# Designing a minibinder against bacterial 3-hydroxyacyl-CoA dehydrogenase

Target, bacterial 3-hydroxyacyl-CoA dehydrogenase: MRIDRIVVAGGGVMGSQVAWQAATHGKTVTVYDVFDEGLARSRAFHEDFGKRFVAQKRRTAEEVAAARARISYTTDLGAALAGAGLVIEQVPEDLGIKQKFWQQASALAAAETLFASNTSSLLLSDMVGFIDRPEKFLALHFCVDVWDANIGEVMGQAQTAPASYAAITAFAGEIGLVPIEVRKEQPGYVLNSLLIPWLIAGIDLLRKGVCDAESIDRTWQICNKSEIGPMRMLDMVGMNAAYHIASSWAAAYQDDQAAAAAAFLKSEYIDRGRLGMAAGRGVFEYG

Starting binder: MSKLQKLMEKFAKGEDKSEGFVKETLNLMYDKYDEFGFDEEEMEIYVEAFDYYYENIYLKRKK

Predicted structure:
């Protein structure tokens, strides 16, 4: 039942962080990507994470070297899956792309291998039909900056076996996450089910001219003893991500407020190049 | 107009689908996606470019 060897499918920033988190907790990790340059980027991420972890005194240089030695990179899915107890899927957020991945993984992986998706917006029930082992298929959902925002949301679907759920929950704890039991298939898991309505509420206040952005954040921070309010959180999440999620929420729930928020984000921020903190400007200026 | 915007338009119009062009475009898309995400139109092009690379370059190399 112990999961010691994993595949992280997708060498983007989130997949590279998941690989790093697992490797710094003793796991053997193979990063798989179809794109060689994606693997090169993942290597560069891991070199950078190592330097930052030493500088921040999170790990010693020796511990960083050991973690890096546990990570391999390949474009060969069959080679990646050999001996793997778990696949964590991070391929582009598109059902068709994920379908092709899961069909290949089903054909190549040992029968015992667990399949976990980090999907933020797709339903497991829409993917399970592509999977040869539905009782071993579930979600393990991570937050960006996985070592700081260190929750792991574990969500099954109708056919997920309790043993599979327990194994992934234990694995999340073993790689230094706080496992969050999501007991029903819930779009947005726990965190986004709270965060998205909160951001939409803040955007609505701003859109309607109820209050300026600084005062919206100050109100929340003072009254809830919080380090950050919804407008700065929006800038940290980024306008494209917030727009996509708000649009999906609006469509799924016929939510006029979410639709208005999405339109406002597009016209006042996205179309004006104000994409958030990473871009140096969003609701606020960062410079 | 950014370099990436030009490459994305060229790809979307079908004006270049050579391996080198697709790889350069996808590499820049990976960078932007990680840092800023994509709006809906950009995401459609990203999915198309990823799928094109997978079907026409990646899978054919495994033969």
């Amino acid at each position: 039942m112990r999961i010691d060897r994993i595949v992280v499918a997708g060498g983007g920033v989130m997949g590279s962080q998941v690989a790093w988190q697992a490797a710094t907790h003793g796991k053997t990790v193979t990063v798989y990507d179809v794109f060689d340059e994606g693997l090169a980027r993942s290597r560069a991420f891991h070199e950078d994470f190592g330097k930052r972890f030493v500088a921040q005194k999170r790990r010693t240089a020796e511990e960083v070297a050991a973690a890096r030695a546990r990570i391999s990179y390949t474009t060969d899915l069959g080679a990646a899956l050999a001996g793997a107890g778990l696949v964590i899927e991070q391929v582009p957020e598109d059902l068709g792309i994920k379908q092709k991945f899961w069909q290949q993984a089903s054909a190549l992986a040992a029968a015992e291998t667990l399949f976990a998706s980090n999907t933020s917006s797709l339903l497991l029930s829409d993917m399970v039909g592509f999977i040869d082992r539905p009782e071993k298929f579930l979600a393990l959902h991570f937050c960006v900056d996985v070592w700081d925002a260190n929750i792991g949301e574990v969500m099954g679907q109708a056919q997920t076996a309790p043993a599979s759920y327990a194994a992934i929950t234990a694995f999340a704890g073993e790689i230094g996450l706080v496992p969050i039991e999501v007991r029903k298939e819930q779009p947005g898991y726990v965190l986004n089910s709270l965060l998205i309505p909160w951001l939409i509420a803040g955007i609505d206040l701003l859109r309607k001219g109820v209050c300026d952005a600084e005062s919206i954040d100050r109100t929340w921070q003072i009254c809830n003893k919080s380090e950050i309010g919804p407008m700065r959180m929006l800038d940290m999440v980024g306008m494209n991500a917030a727009y996509h999620i708000a649009s999906s929420w609006a469509a799924a729930y016929q939510d006029d407020q979410a639709a208005a928020a999405a339109a406002f984000l597009k016209s006042e921020y996205i179309d004006r190049g104000r994409l958030g903190m990473a871009a140096g400007r969003g609701v606020f200026e960062y410079g | 107009m950014s370099k990436l915007q030009k490459l994305m338009e060229k790809f979307a119009k079908g004006e270049d689908k050579s391996e080198g062009f697709v790889k350069e475009t996808l590499n820049l898309m990976y960078d932007k996606y990680d840092e800023f995400g994509f709006d809906e139109e950009e995401m459609e092009i990203y999915v198309e470019a990823f799928d094109y690379y997978y079907e026409n370059i990646y899978l054919k190399r495994k033969k």

However plausible, the structures and binding effects described here are computed, not measured.

## Step 1

Q: Binder Val47 touches target Asp94 and Ile97, binder Phe50 rests against target Val34, Pro92 and Ile97, and binder Tyr58 hydrogen-bonds to target Tyr32 and Thr75. Is p.Val47Asn + p.Phe50Tyr + p.Tyr58Leu a predicted improvement or regression?

A: A large regression, with no reliable binding pose. Losing a nonpolar contact and Tyr58's hydrogen bonds may contribute. The starting design stays.

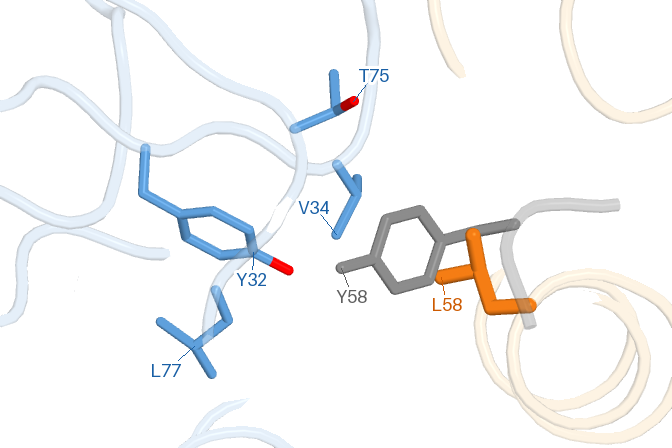
Binder p.Tyr58Leu, old side chain gray and new orange, beside target Tyr32, Val34, Thr75 and Leu77 in blue. The close-ups each come from a single predicted structure, whose polar contacts are dashed; the text follows the consensus of the predictions, so the two can differ.

## Step 2

Q: Binder Lys23 touches target Phe35, binder Phe36 meets target Leu275, Ala278 and Ala279, and binder Phe50 covers the patch around target Pro92. Does p.Lys23Asn + p.Phe36Glu + p.Phe50Met help or hurt predicted binding?

A: It hurts greatly. Asn23 keeps its contact, but Glu36 leaves its nonpolar partners, engaging only target Asn240, and Met50 makes no lasting contact. Uncovering both hydrophobic patches probably explains the loss.

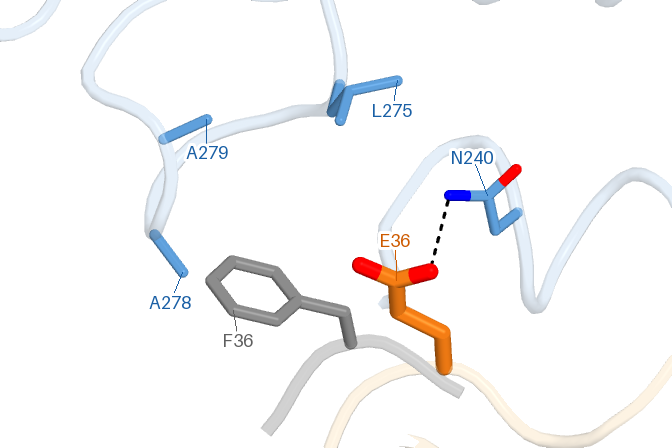
Binder p.Phe36Glu beside target Asn240, Leu275, Ala278 and Ala279.

## Step 3

Q: Binder Tyr46 lies against target Pro92, and binder Leu59 grazes target Gln104. Does p.Tyr46Leu + p.Leu59Ile improve predicted binding?

A: No, it is a regression. Leu46 hardly reaches Pro92, and Ile59 has no consistent partner. Aromatic faces pack well against proline rings, and leucine may be a poor substitute.

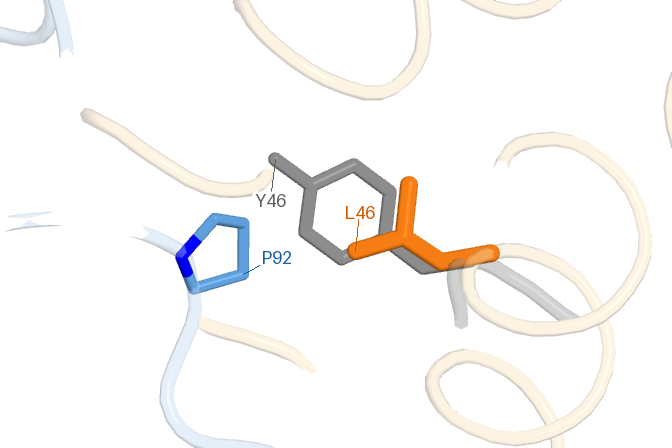
Binder p.Tyr46Leu beside target Pro92.

## Step 4

Q: Binder Glu40 grazes target Tyr243, and binder Phe50 contacts target Val34, Pro92 and Ile97. Is p.Glu40Asp + p.Phe50Tyr expected to make a stronger or weaker binder?

A: Stronger, and both replacements carry forward. Asp40 hydrogen-bonds to target His244, while Tyr50 keeps the ring's contacts. The shorter acid may be better placed for bonding, though neither replacement is tested alone.

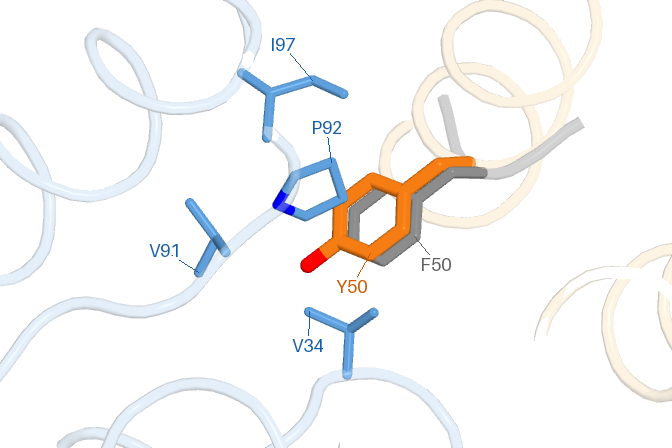
Binder p.Phe50Tyr beside target Val34, Val91, Pro92 and Ile97.

## Step 5

Q: Binder Lys23 and Tyr53 touch target Phe35, Tyr53 also meets target Val34, and binder Tyr46 rests on target Pro92. After p.Lys23Tyr + p.Tyr46Ile + p.Tyr53Gln, does predicted binding go down?

A: Yes, sharply, and no dependable pose emerges. Removing two aromatic rings from the binder's third helix is a plausible cause.

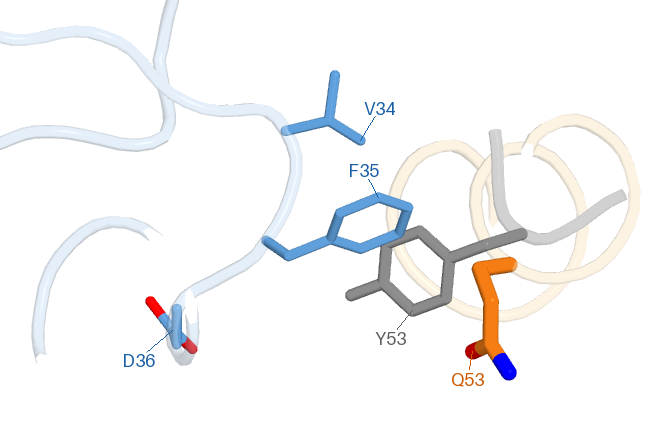
Binder p.Tyr53Gln beside target Val34, Phe35 and Asp36.

## Step 6

Q: Binder Glu42 has no regular target partner, and binder Met43 only brushes target Glu93. What does p.Glu42Leu + p.Met43Tyr do to predicted binding?

A: It impairs it severely. Leu42 remains unengaged, while Tyr43 hydrogen-bonds to the Glu93 backbone. Elsewhere, binder Asp34 loses its hydrogen bond to the backbone of target Val13, so the bulky ring may gain its contact by shifting the binder.

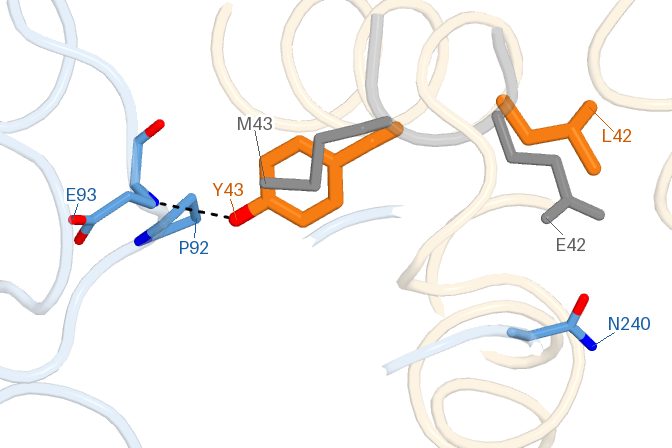
Binder p.Glu42Leu + p.Met43Tyr with target Pro92, Glu93 and Asn240.

## Step 7

Q: Binder Leu26 touches target Phe35, binder Asp34 bonds to the target's Val13 backbone and Arg41, and binder Lys63 grazes target Asp76. Is p.Leu26Gln + p.Asp34His + p.Lys63Arg a predicted improvement or regression over the best design so far?

A: A large regression. Gln26 still meets Phe35, and Arg63 brushes target Gln104. His34 touches Val13 without the hydrogen bond or the Arg41 salt bridge, suggesting that this site prefers a small acid.

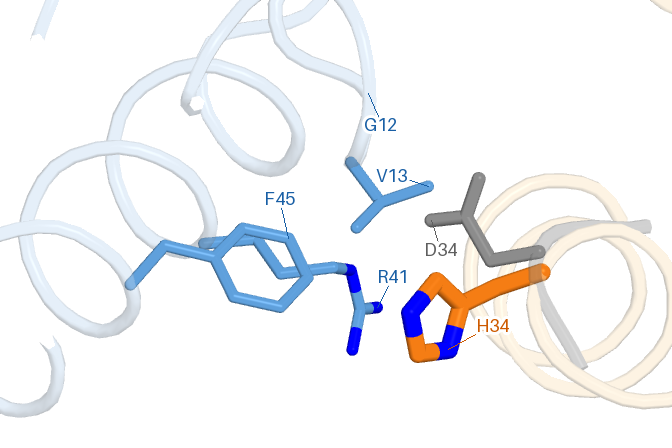
Binder p.Asp34His beside target Gly12, Val13, Arg41 and Phe45.

## Step 8

Q: Binder Phe38, in a loop, brushes target Asn240, binder Tyr53 covers target Val34 and Phe35, and binder Glu55 pairs with target Lys100. Does p.Phe38Ile + p.Tyr53Asp + p.Glu55Asp help or hurt predicted binding?

A: It hurts badly, leaving the binder's placement uncertain. A charge at position 53 probably suits the hydrophobic surface poorly, and Asp55 may fall short of Lys100.

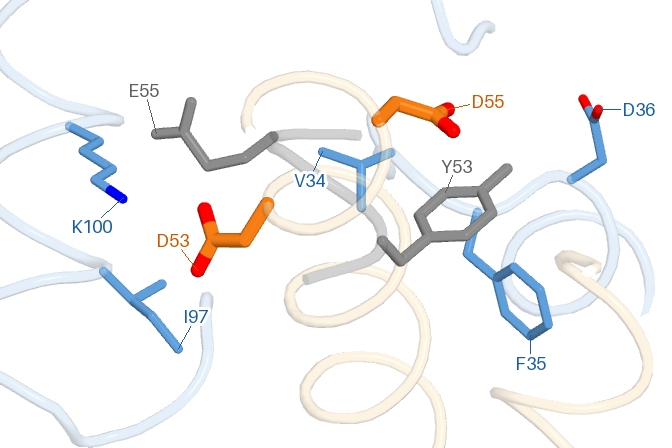
Binder p.Tyr53Asp + p.Glu55Asp, laid onto the earlier design's pose, with target Val34, Phe35 and Lys100.

## Step 9

Q: Binder Met43 skims target Glu93, and binder Tyr50 sits against target Val34, Pro92 and Ile97. Does p.Met43Glu + p.Tyr50Glu represent an improvement in modelled binding?

A: No, a large regression. Glu43 still only skims Glu93. Glu50 loses Val34 and lies near target Asp33, where like charges probably repel. Binder Tyr30 also loses its hydrogen bond to Asp33.

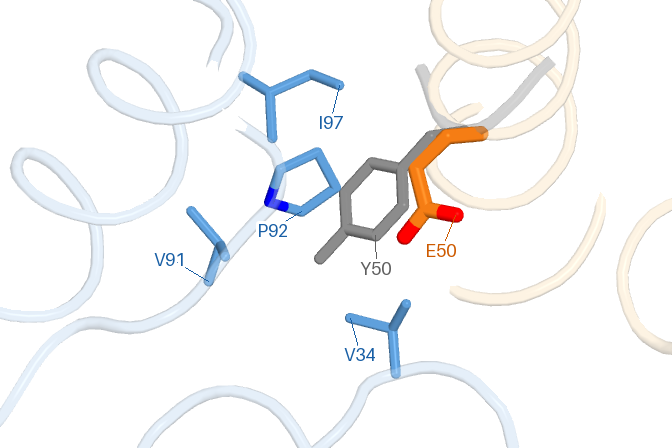
Binder p.Tyr50Glu beside target Val34, Val91, Pro92 and Ile97.

## Step 10

Q: Binder Asp31 forms a salt bridge with target Arg41, and binder Tyr54 leans on target Val34 and Lys100. Is p.Asp31Trp + p.Tyr54Gln predicted to make a stronger or weaker binder?

A: Weaker. Trp31 touches Arg41 but cannot balance its charge, and Gln54 keeps only Val34. Either loss could account for the decline.

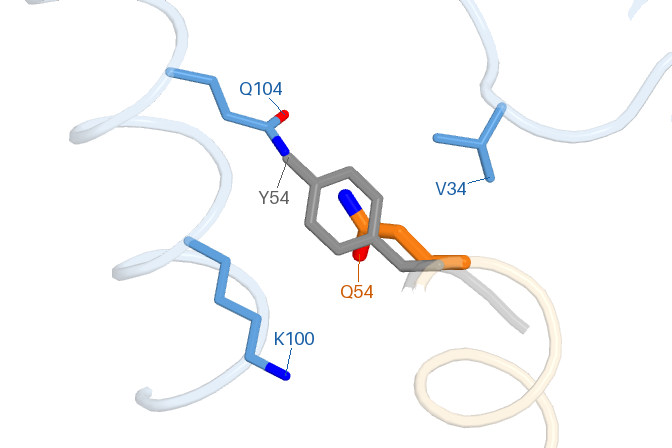
Binder p.Tyr54Gln beside target Val34, Lys100 and Gln104.

## Step 11

Q: Binder Asn27 touches target Phe35 and Glu37. Binder Tyr50 and Tyr54 share target Val34, the former also meeting target Pro92 and Ile97. Does predicted binding fall after p.Asn27Tyr + p.Tyr50Ile + p.Tyr54Glu?

A: Yes, it falls. Tyr27 adds contact with target Arg41, and Glu54 bonds to target Lys100 and Gln104, but Ile50 retains only Ile97. The gains apparently cannot offset the lost aromatic packing.

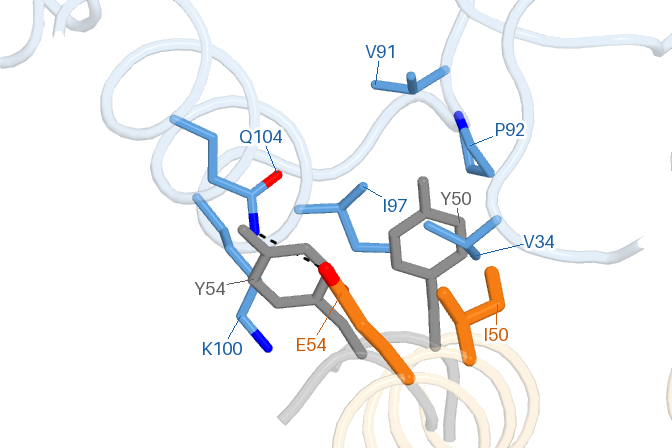
Binder p.Tyr50Ile + p.Tyr54Glu with target Val34, Pro92, Ile97, Lys100 and Gln104.

## Step 12

Q: Binder Glu55 pairs with target Lys100, and binder Tyr58 hydrogen-bonds to target Tyr32 and the Thr75 backbone. What does p.Glu55Gln + p.Tyr58Leu do to computed binding?

A: It impairs it greatly. Neutral Gln55 loses the salt bridge, while Leu58 touches target Val34 and Thr75 without either hydrogen bond. Leu58 also appears in step 1, which suggests, without proving, that the tyrosine matters.

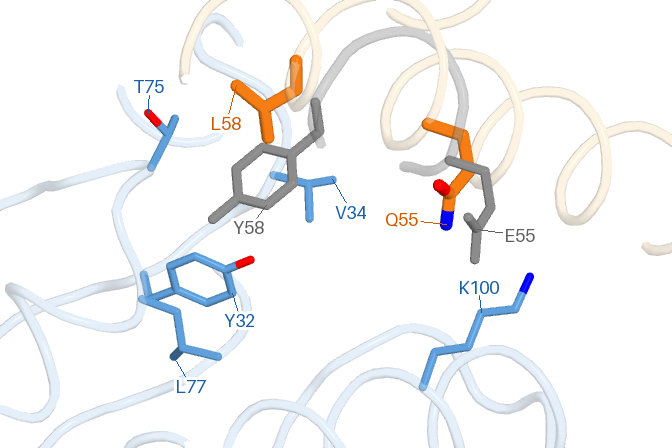
Binder p.Glu55Gln + p.Tyr58Leu with target Tyr32, Val34, Thr75 and Lys100.

## Step 13

Q: Binder Phe36 touches target Leu275 and Ala279, binder Asp51 pairs with target Lys100, and binder Lys62 currently lacks a stable partner. Is p.Phe36Val + p.Asp51Asn + p.Lys62Gln a predicted improvement or regression?

A: An improvement, and all three replacements carry forward. Val36 keeps both partners and its backbone hydrogen bond to target Asn240, and adds target Ala278. Asn51 gives up the salt bridge, and Gln62 brushes target Thr75 and Asp76. Compact valine may fit its patch better, but the credit cannot be separated.

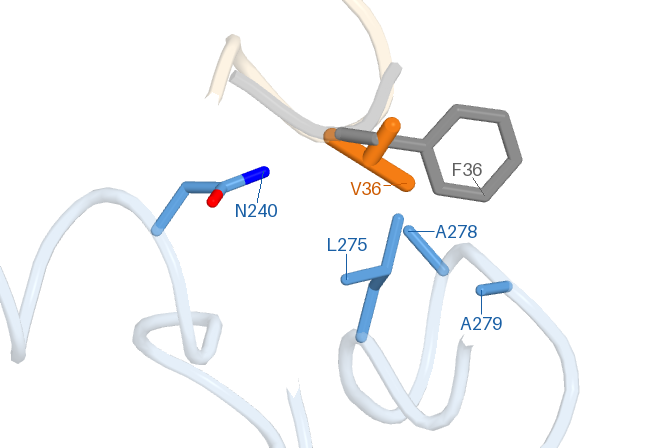
Binder p.Phe36Val beside target Asn240, Leu275, Ala278 and Ala279.

## Step 14

Q: Binder Asp34 bonds to target Val13 and Arg41, and binder Tyr50 spans target Val34, Pro92 and Ile97. Does p.Asp34Asn + p.Tyr50Met help or hurt predicted binding?

A: It hurts greatly. Asn34 only grazes target Gly12 and Val13, and Met50 keeps just Ile97. Asparagine is about aspartate's size, so its lost bonds probably reflect the missing charge.

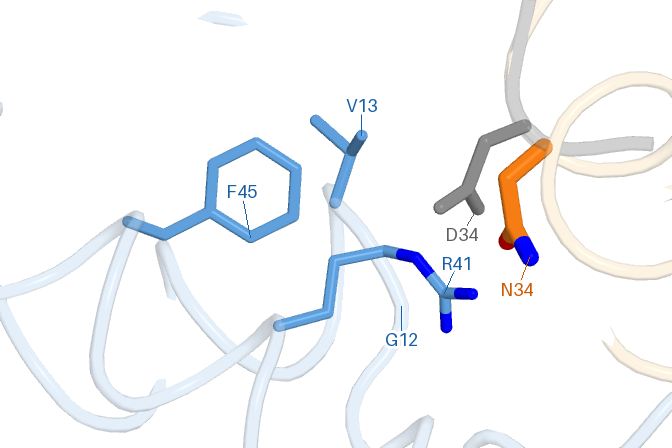
Binder p.Asp34Asn beside target Gly12, Val13, Arg41 and Phe45.

## Step 15

Q: Binder Leu26 contacts target Phe35, and binder Val47 contacts target Asp94 and Ile97. Does p.Leu26Tyr + p.Val47Lys improve modelled binding?

A: No, it is a regression. Tyr26 keeps Phe35, while Lys47 gains a salt bridge with Asp94 but leaves Ile97. Binder Tyr30 also loses target Asp33. These losses seem to outweigh the new charge pair.

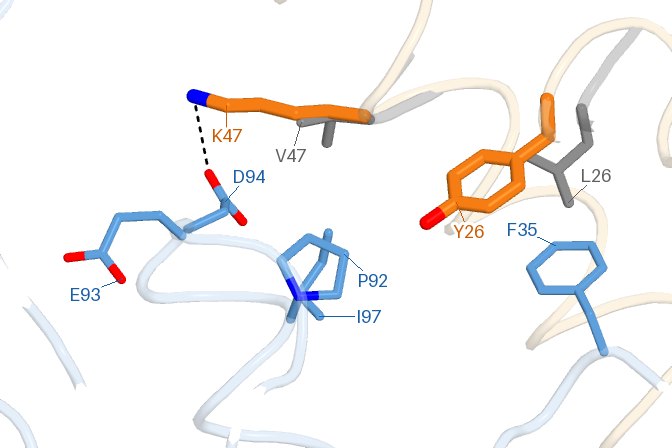
Binder p.Leu26Tyr + p.Val47Lys with target Phe35, Asp94 and Ile97.

## Step 16

Q: The backbone of binder Phe38 now hydrogen-bonds to target His244, and binder Asp40 to target Tyr243. Binder Val47 meets target Asp94 and Ile97. Is p.Phe38Thr + p.Asp40Tyr + p.Val47Leu expected to make a stronger or weaker binder?

A: Far weaker. Both hydrogen bonds disappear: Thr38 merely brushes target Asn240, and Tyr40 rests against His244. Leu47 loses Ile97. Binder Val36 also loses its bond to Asn240, suggesting that the neighboring loop sits less well.

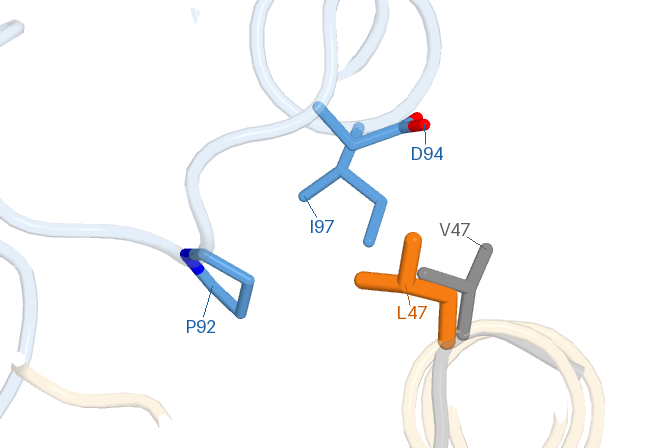
Binder p.Val47Leu beside target Pro92, Asp94 and Ile97.

## Step 17

Q: Binder Asp34 bonds to target Val13 and Arg41, binder Asp40 to target Tyr243, and binder Tyr58 to target Tyr32 and Thr75. Does predicted binding drop after p.Asp34Gln + p.Asp40Glu + p.Tyr58Phe?

A: Yes, steeply. Gln34 keeps the Val13 hydrogen bond but loses the salt bridge, Glu40 touches Tyr243 without bonding, and Phe58, lacking a hydroxyl, only contacts target Val34 and Thr75. Precise charge, reach and hydrogen bonding appear to matter more than overall resemblance.

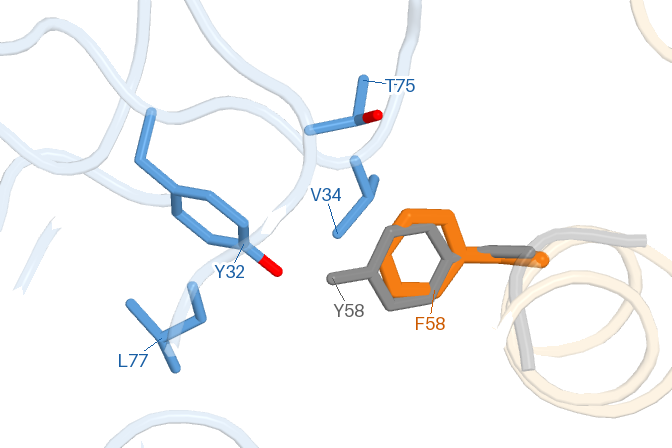
Binder p.Tyr58Phe beside target Tyr32, Val34, Thr75 and Leu77.

## What this target wants from a binder

The best design overall combines steps 4 and 13: p.Phe36Val + p.Glu40Asp + p.Phe50Tyr + p.Asp51Asn + p.Lys62Gln. It is predicted to bind better than the start, with a confidently modelled interface.

Final binder: MSKLQKLMEKFAKGEDKSEGFVKETLNLMYDKYDEVGFDDEEMEIYVEAYNYYYENIYLKRQK

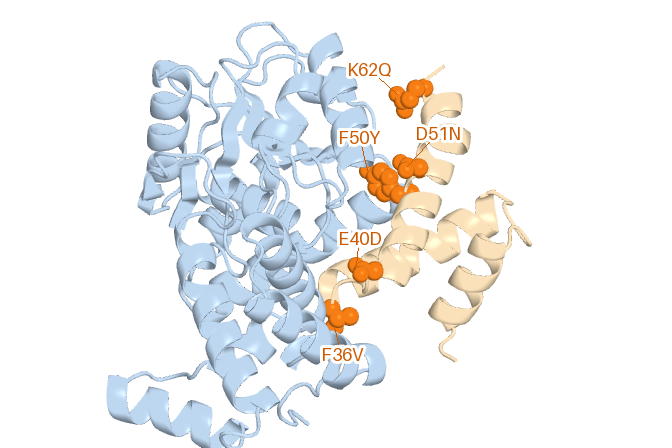
The final complex, with the target pale blue, the binder pale orange and side chains that differ from the start as orange spheres.

Because replacements always come in groups, preferences at single positions are inferences. Along the binder's third helix, the predictions favor aromatic rings at 46, 50, 53 and 54, covering target Val34, Phe35, Pro92 and Ile97. They also favor valine at 47, glutamate at 55 facing target Lys100, and tyrosine at 58 for hydrogen bonds to target Tyr32 and Thr75.

In the second helix, they favor binder Tyr30 against target Asp33 and Phe35, and aspartates at 31 and 34 for target Arg41, with Asp34 also bonding to the backbone of target Val13. A compact nonpolar residue at binder position 36 suits target Leu275, Ala278 and Ala279. The following loop and binder Asp40 supply hydrogen bonds to target Asn240, Tyr243 and His244.

The predictions disfavor acids at binder positions 36, 50 and 53, nonaromatic residues at 50, loss of the charge at 34, and bulky rings at 40 or 43. In these models, a new salt bridge or hydrogen bond seldom repays the loss of established packing.